# Reviewing antibody substitutions against a 10 kDa chaperonin

The target was a 10 kDa chaperonin from Actinomycetota: MIEESRSIDVTLEPLDEFVVVQPVSDETETRAGLILPASATETAPCRTGIVTAVGSDATGVEAGDKVLYPRDAGYDVRLGGIEVKVLKREDLIARIHD

The starting binder was an antibody Fv: VH: EVQLQQSGPELVKPGASVKMSCKASGYTSDIYYIHWVKQKPGQGLEWIGYIIIEIDLTKYNEKFKGKATLTSDKSSSTAYMELSSLTSEDSAVYYCARQDGEIYWGQGTLVTVSA VL: DIVMTQSPATLSVTPGDRVSLSCRASQSISFLLHWYRQKSHESPRLLIKYTSKLASGIPSRFSGSGSGSDFTLSINSVEPEDVGVYYCQNRNRSPYTFGSGTKLEIK

Computed backbone of the complex, before any changes:
Amino acid sequence: MIEESRSIDVTLEPLDEFVVVQPVSDETETRAGLILPASATETAPCRTGIVTAVGSDATGVEAGDKVLYPRDAGYDVRLGGIEVKVLKREDLIARIHD
Amino acid sequence: EVQLQQSGPELVKPGASVKMSCKASGYTSDIYYIHWVKQKPGQGLEWIGYIIIEIDLTKYNEKFKGKATLTSDKSSSTAYMELSSLTSEDSAVYYCARQDGEIYWGQGTLVTVSA
Amino acid sequence: DIVMTQSPATLSVTPGDRVSLSCRASQSISFLLHWYRQKSHESPRLLIKYTSKLASGIPSRFSGSGSGSDFTLSINSVEPEDVGVYYCQNRNRSPYTFGSGTKLEIK
């Protein structure tokens, strides 16, 4: 029996130049309706995510921005059942305007 | 085609609150923004804020903090805006607009604040 | 807040005219500007996204140009259906402010 784990209700406040990014799910379907294999998205060098918080020195982005970042940059952090990425602002490659 | 259906017109008294809805139908992506915009009769457009449906992240125009509260229900694909402490200055049409590559607008909800 | 200034406030034209509508931002917004048209008693409709990209279903007589703080919407041959109010919107950073609008009308 898998017991329900106690969730921890915490909020990350990034310091200095750090940002918190919630990765978006990899799209498995293109705009034309084609299904992408999972292996193609899992090995991509970059990921997309939503900035959820910014540190005082993280300029040029704000919470709510959709961003592109390197898959291997920063730190994977699991808090309260949510997995996020904590990155330096300088590791963000671009804001995505869709 | 994506359609946004907003709740019907509201006639309310000063000091009350009103909660309106914006329901998306048709194909939708997992993550999209629902923006809210105010337009007083015969006037221009004023951005209130947005909510990102998948993650419930909100962003507000500072002018509307304390006036507007944005929430959502993922299971019904519905976004909500509640306006509190209504005055005659809140009488307007309120639009929702969905952003996910394009911008699609709802038909608007008329709010009339009358004593 | 970024202030969006549109000119002229009203533009009266004859069908077939070529027109240009101006939008100026109080500080640079790069290319991050949308244009909308709102017909009487209707919701706004996206015309141009990101300065120059035509939105889905919008006729090619509409075009957009500019960068930084100065932007232009052009209609190369106005049709009667183009009557309405045109708004620009800052998309660079919140609050995503709109301009005051340009009313396009037929003489």

The site combined strand residues, including Q22, I50, G64 and R95, with loop residues such as V24, E62, A63, H97 and D98. At the start, the heavy chain covered target Q22, V24 and I50 and hydrogen-bonded to the backbone of A63 and G64. The light chain met target E62 and the tail from R95 to D98.

All structures and outcomes here were computed, and none was measured. Numbering runs sequentially along each chain. Antibody residues are marked heavy or light.

## Trial 1: light N92T and S94G

Light N92T and S94G, both in CDR-L3, made the antibody less likely to bind, by the model. Light N92 had hydrogen-bonded to target R95, and light S94 to target E62, each through both backbone and side chain. The variant could not be placed reliably. Glycine lacks a hydroxyl and loosens a loop, while threonine has less reach than asparagine, so either could have disturbed these bonds. The starting design was kept.

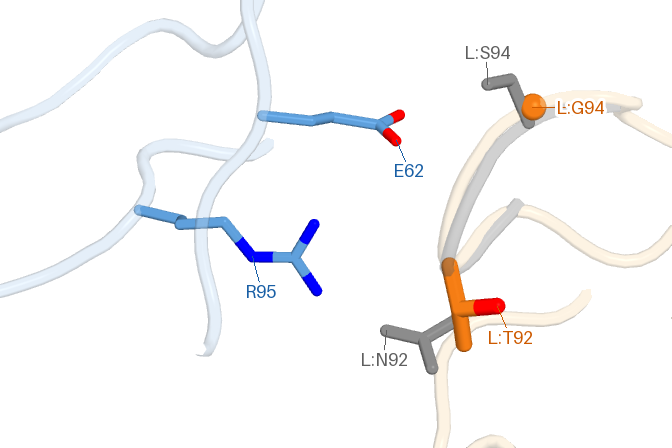
Light N92T and S94G overlaid on the earlier pose near target E62 and R95, with old side chains gray, new ones orange and target residues blue. In every panel, a dashed line is a polar contact in that particular model; the text counts only contacts that most of the models share.

## Trial 2: heavy I31F and D100S

With heavy I31F and D100S, the design scored above the start, and both were carried forward. In CDR-H1, heavy F31 rested against target V24 and I50, as the isoleucine had. A broad ring may cover this hydrophobic patch more fully. Heavy 100, in CDR-H3, had no lasting contact in either form, though removing its charge could have helped near an acidic target. The two effects were not separated.

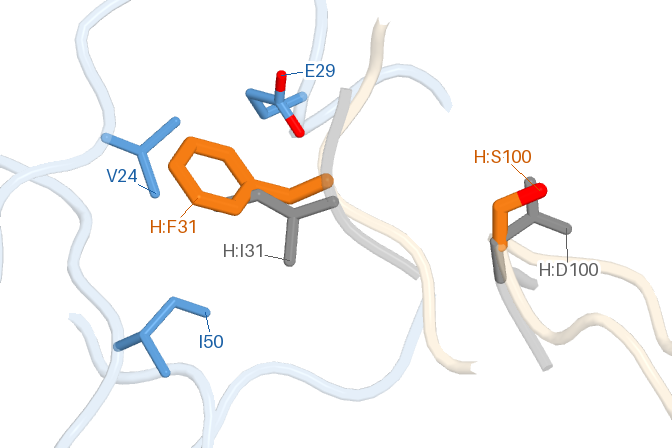
Heavy I31F and D100S with target V24, E29 and I50.

## Trial 3: light L32H, K53R, N92Q and S94Y

Light L32H, K53R, N92Q and S94Y came out about level in the prediction and were not kept. The antibody adopted a different pose. Light 32 moved from target H97 to S56, light Q92 bonded through its backbone to S56 instead of R95, and light Y94 lay against target D16 instead of E62. Light 53 remained out of contact. The tie therefore said little about how these side chains suited the original site.

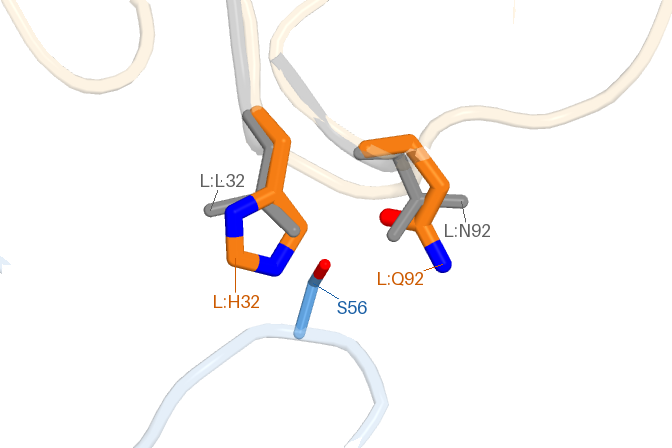
Light N92Q and L32H near target S56, with the old binder overlaid on the new pose.

## Trial 4: light R93Y and S94T

Light R93Y and S94T came out ahead in the prediction and joined the best design so far. Light R93 had only grazed target E62. The tyrosine lay against target G60, E62 and R95, hydrogen-bonding to R95 and to the G60 backbone. Light T94 kept the serine's bonds to E62 and added nonpolar contact, presumably through its methyl group. Together these gains appeared to outweigh the loss of the bond from heavy K59 to the target A63 backbone.

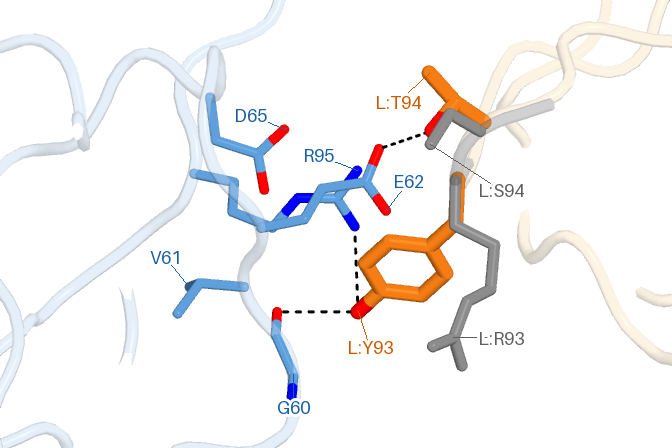
Light R93Y and S94T with target G60, V61, E62, D65 and R95.

## Trial 5: heavy Y27K and Y33I

Heavy Y27K and Y33I scored far below the best design so far and were dropped. No dependable pose emerged. Heavy Y33 had hydrogen-bonded to the backbone of target G64, which an isoleucine side chain cannot do. That loss was the more direct explanation, although heavy Y27, without touching the target consistently, might have supported the shape of CDR-H1.

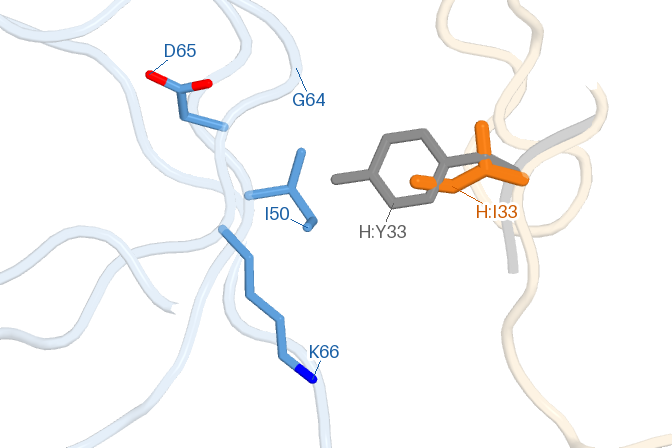
Heavy Y33I overlaid on the earlier pose, with target I50, G64, D65 and K66.

## Trial 6: light Y50H and Y93H

The prediction hardly changed with light Y50H and Y93H, and both tyrosines were retained. In CDR-L2, light H50 still leaned on target H97 but lost the bond to the D98 backbone. Light H93 gave up the tyrosine's contacts with target G60 and R95 and only brushed E62. Meanwhile, heavy K59 gained a salt bridge with target E62, which may have offset these losses.

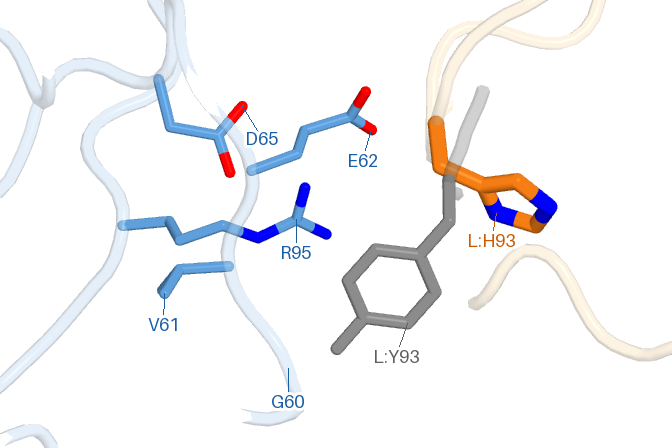
Light Y93H with target G60, V61, E62, D65 and R95.

## Trial 7: heavy K59V and Q99K, light F31T

Heavy K59V and Q99K with light F31T were more likely to bind, by the model, and all three were kept. Heavy Q99 in CDR-H3 had made no regular contact, whereas the lysine formed a salt bridge with target D98 and bonded to its backbone. A positive charge suited this acidic chain end and plausibly contributed. The other substitutions shed only marginal contacts: heavy 59 left target E62 while staying close to A63, and light 31 left target H97.

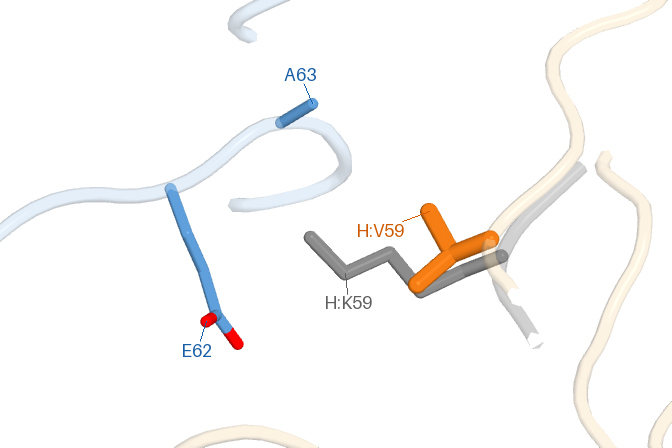
Heavy K59V with target E62 and A63.

## Trial 8: heavy Y33F and Y50R

Heavy Y33F and Y50R fell far behind in the prediction and were discarded. Lacking a hydroxyl, heavy F33 lost the bond to the target G64 backbone. In CDR-H2, heavy Y50 had bonded to the target A63 backbone and lain over G64, but the arginine merely skimmed both. The pose shifted, separating heavy I55 from target Q22 and breaking the bond between light Y93 and target R95. The two heavy-chain tyrosines seemed to hold the antibody in register, though their shares were unresolved.

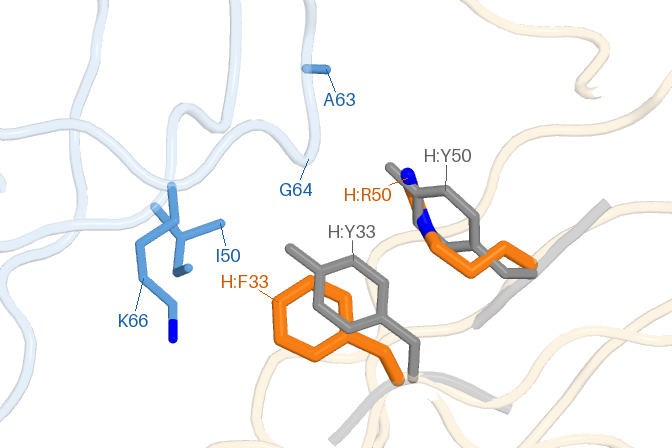
Heavy Y33F and Y50R with target I50, A63, G64 and K66.

## Trial 9: heavy I55T, light L32V, Y93W and Y96S

Combining heavy I55T with light L32V, Y93W and Y96S made the design much less likely to bind, by the model, and none was kept. The variant had no trustworthy placement. Previously, heavy I55 had covered target Q22 and I50, light L32 had met target H97, light Y93 had spanned target G60, E62 and R95, and light Y96 had lightly touched E62. Shrinking three side chains while enlarging another probably spoiled the fit, but no single cause could be identified.

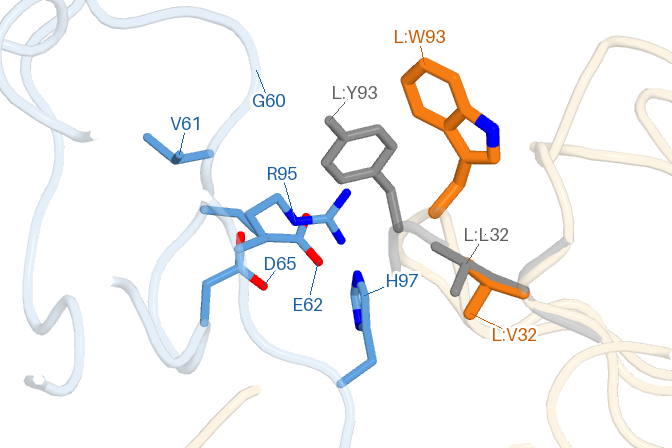
Light Y93W and L32V overlaid on the earlier pose, with target G60, V61, E62, D65, R95 and H97.

## Trial 10: heavy Y50H and K99I

Heavy Y50H and K99I scored below the best design so far and were set aside. The shorter heavy H50 lost the bond to the target A63 backbone and kept only faint contact with G64. Uncharged heavy I99 lost both the salt bridge and the backbone bond to target D98. Either loss could have accounted for the decline.

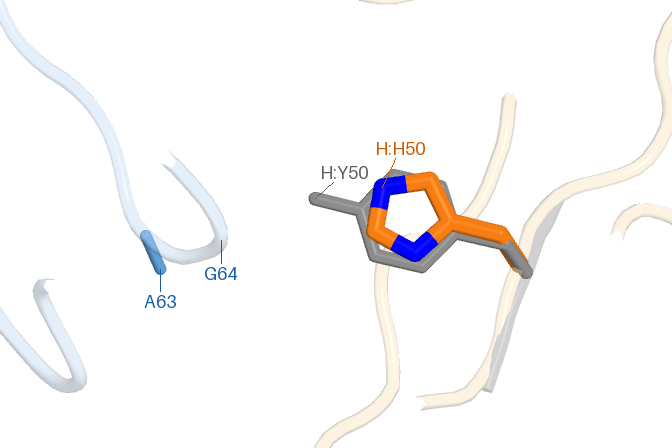
Heavy Y50H with target A63 and G64.

## Trial 11: heavy S29P and Y32D, light R91G and N92D

Heavy S29P and Y32D with light R91G and N92D came out ahead in the prediction, and all four were carried forward. Light D92 preserved the backbone bond to target R95 and replaced the asparagine's side-chain hydrogen bond with a salt bridge, adding charge at much the same size. The other three positions had no consistent target contact before or after, but could have altered loop shape or local charge. There were apparent costs too: heavy K99 lost its bond to the target D98 backbone, and heavy D30 now sat near the like charge of D98.

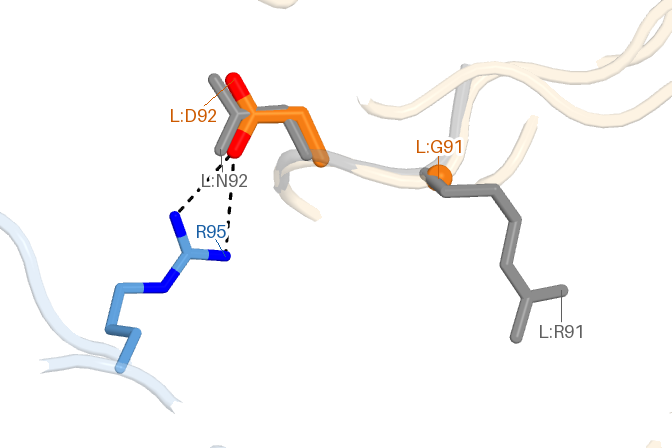
Light N92D and R91G with target R95.

## Trial 12: light Y93S and T94Y

Light Y93S and T94Y scored far below the best design so far and went no further. Light S93 lost the contacts with target G60 and R95 and scarcely reached E62. Light Y94 lay against E62 and bonded to the target A63 backbone, but lacked the threonine's hydrogen bonds to E62. Since similar losses at light 93 had been tolerated in trial 6, suspicion fell on position 94 or on the combination.

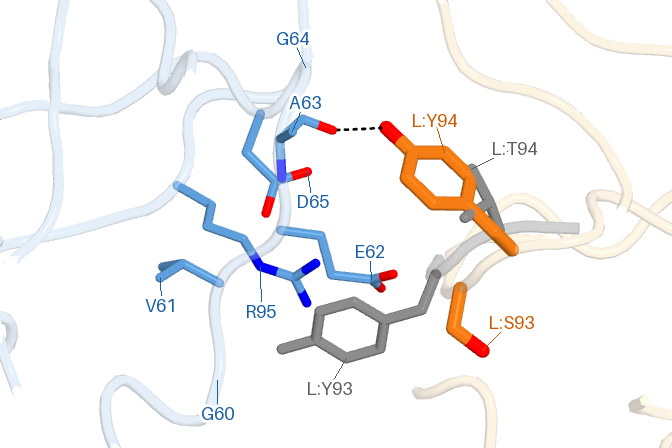
Light Y93S and T94Y with target G60, V61, E62, A63, G64, D65 and R95.

## Trial 13: heavy D30F and Y33W, light Y50N and D92Q

By the model, heavy D30F and Y33W with light Y50N and D92Q were far less likely to bind, and the set was dropped. The antibody's position became uncertain. The substitutions removed the charges pairing heavy D30 with target K66 and light D92 with target R95. They also replaced the hydroxyl bonded to target G64 and the light Y50 ring resting on target H97 and D98. Any relief of repulsion between heavy D30 and target D98 was evidently insufficient.

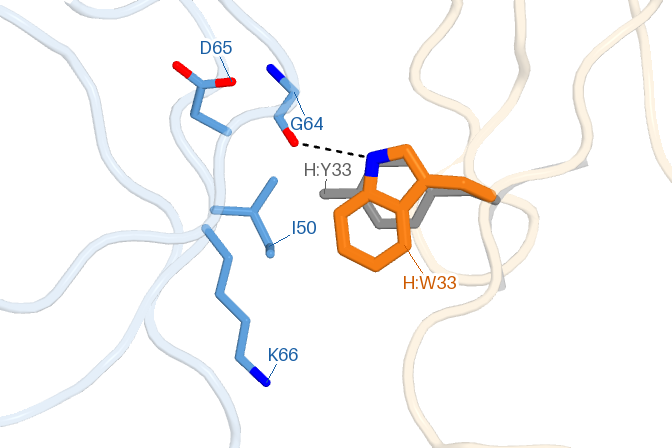
Heavy Y33W with target I50, G64, D65 and K66.

## Trial 14: heavy G101V and light Y96S

Heavy G101V and light Y96S came out far behind in the prediction and were not adopted. Their own contacts explained little: heavy 101 grazed target D98 in both forms, and light 96 lost only a slight touch on target E62. Elsewhere, however, light D92 lost its backbone bond to target R95, and light Y93 came away from target G60. The large light Y96 may have braced CDR-L3, or heavy 101 may have needed glycine's compactness and flexibility.

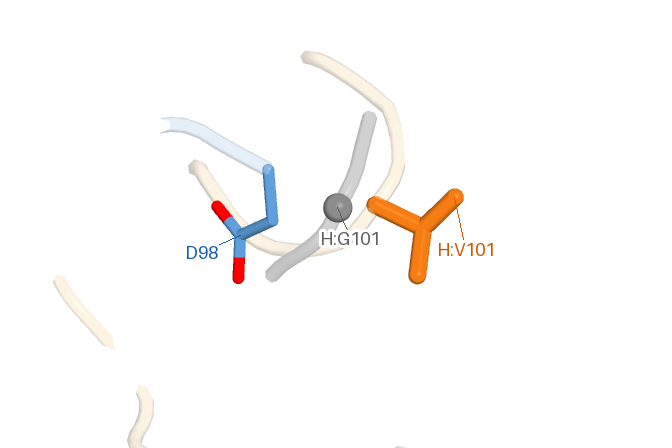
Heavy G101V with target D98.

## Trial 15: heavy K99D, light D92Q, Y93R and T94S

The design carrying heavy K99D and light D92Q, Y93R and T94S scored far below the best design so far and was discarded. Heavy K99 by now only brushed target D98, and the aspartate, which shared that residue's charge, made no stable contact. Light Q92 kept the backbone bond to target R95 but lost the salt bridge. Light R93 left target G60 and R95, while light S94 kept the bonds to target E62 without the threonine's nonpolar contact. New contacts from heavy V59, light K49 and light Y96 to target A63, D98 and E62, respectively, did not compensate.

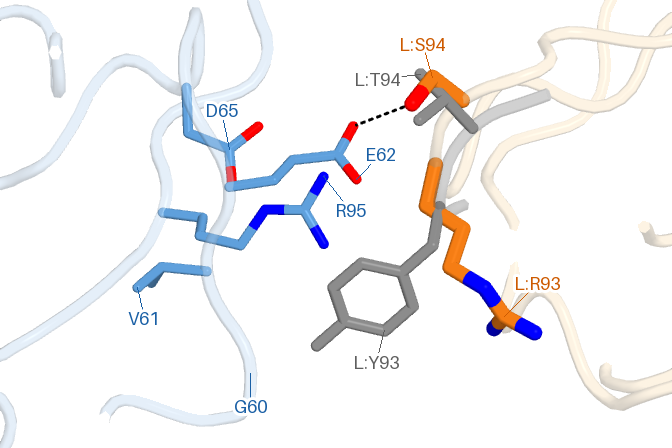
Light Y93R and T94S with target G60, V61, E62, D65 and R95.

## Trial 16: light Y93R and T94S

On their own, light Y93R and T94S scored about even with the best design so far, which stayed unchanged. Light R93 again only grazed target E62, and light S94 held it through a backbone bond alone. A new hydrogen bond from light Y96 to E62 may have made up the difference. The comparison pointed to heavy K99D, light D92Q or both as the source of the fall in trial 15. It also showed that the advantage seen in trial 4 depended on the surrounding sequence.

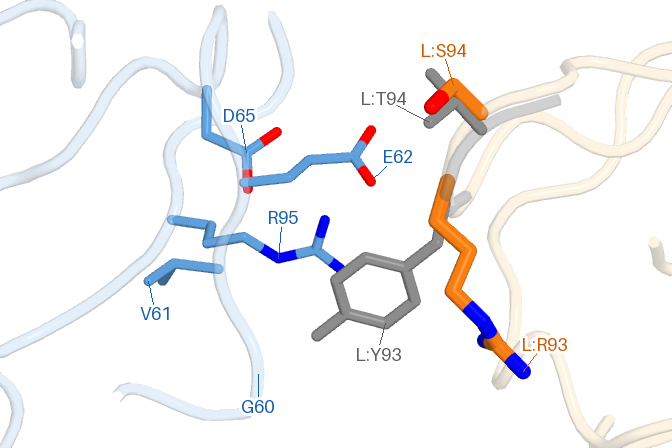
Light Y93R and T94S beside target G60, V61, E62, D65 and R95.

## Trial 17: heavy I55V and L57T, light L32M

Heavy I55V and L57T with light L32M left the design behind in the prediction and were not kept. Heavy V55 still met target Q22 but no longer reached I50, and heavy T57 made little of the leucine's contact with target T52. Light M32 maintained contact with target H97. Reduced nonpolar coverage by CDR-H2 was therefore the likelier cause.

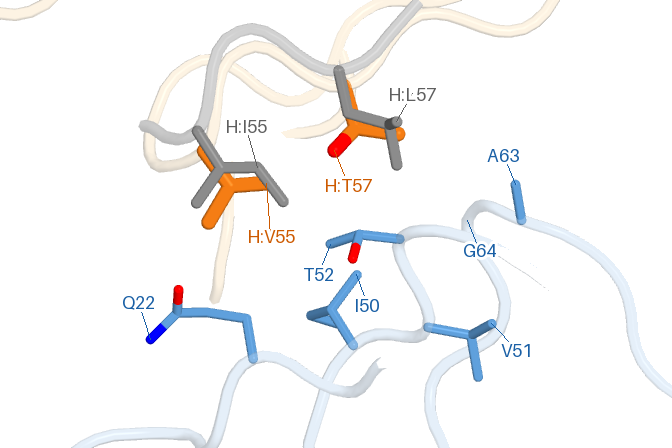
Heavy I55V and L57T with target Q22, I50, V51, T52, A63 and G64.

## Trial 18: heavy D30S, I55F and L57Q, light Y93D

Heavy D30S, I55F and L57Q with light Y93D were much less likely to bind, by the model, and were dropped. No convincing pose was found, so the reasons remained speculative. Heavy S30 could not form the salt bridge with target K66, heavy F55 may have crowded target Q22 and I50, and heavy Q57 brought a polar group to the contact with target T52. Light D93 would have put a negative charge beside target E62.

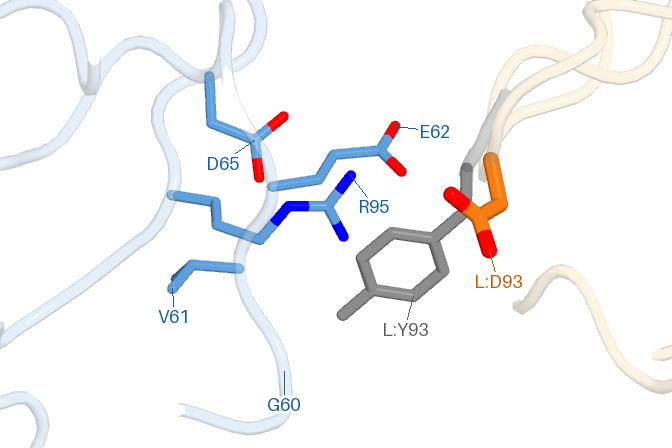
Light Y93D overlaid on the earlier pose, with target G60, V61, E62, D65 and R95.

## The resulting design

The best design overall came from trial 11: VH: EVQLQQSGPELVKPGASVKMSCKASGYTPDFDYIHWVKQKPGQGLEWIGYIIIEIDLTVYNEKFKGKATLTSDKSSSTAYMELSSLTSEDSAVYYCARKSGEIYWGQGTLVTVSA VL: DIVMTQSPATLSVTPGDRVSLSCRASQSISTLLHWYRQKSHESPRLLIKYTSKLASGIPSRFSGSGSGSDFTLSINSVEPEDVGVYYCQNGDYTPYTFGSGTKLEIK

It carried heavy S29P, I31F, Y32D, K59V, Q99K and D100S, and light F31T, R91G, N92D, R93Y and S94T. It scored far above the start, with a confidently predicted interface.

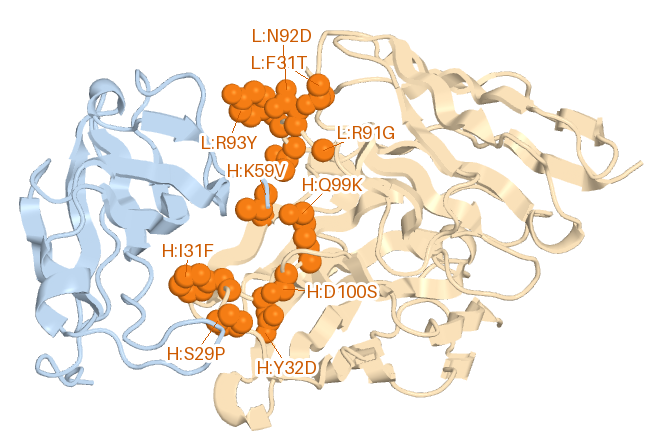
The whole final complex, with the target pale blue, the binder pale orange and side chains that differ from the start shown as orange spheres.

## What this target wants from a binder

Because substitutions came in groups, preferences at single positions remain inferences. The predictions favored tyrosines at heavy 33 and 50, with the reach and hydroxyls to bond to the backbone of target G64 and A63. Around them, they favored nonpolar cover: phenylalanine at heavy 31 over target V24 and I50, isoleucine at heavy 55 over Q22 and I50, and leucine at heavy 57 against T52. Light L32 and Y50 covered target H97.

They also favored complementary charges, with aspartate at light 92 facing target R95, aspartate at heavy 30 facing target K66, and lysine at heavy 99 near target D98, although that last contact faded. At light 94, a small hydroxyl side chain suited target E62. Tyrosine at light 93 made the broadest contacts seen at that position, but histidine or arginine was tolerated in some combinations.

The predictions argued against replacing the two heavy-chain tyrosines, shortening the nonpolar CDR-H2 side chains, or placing acids beside target E62 or D98 at light 93 or heavy 99. They also urged caution with light Y96 and heavy G101, which made little contact themselves but may have held the binding loops in shape.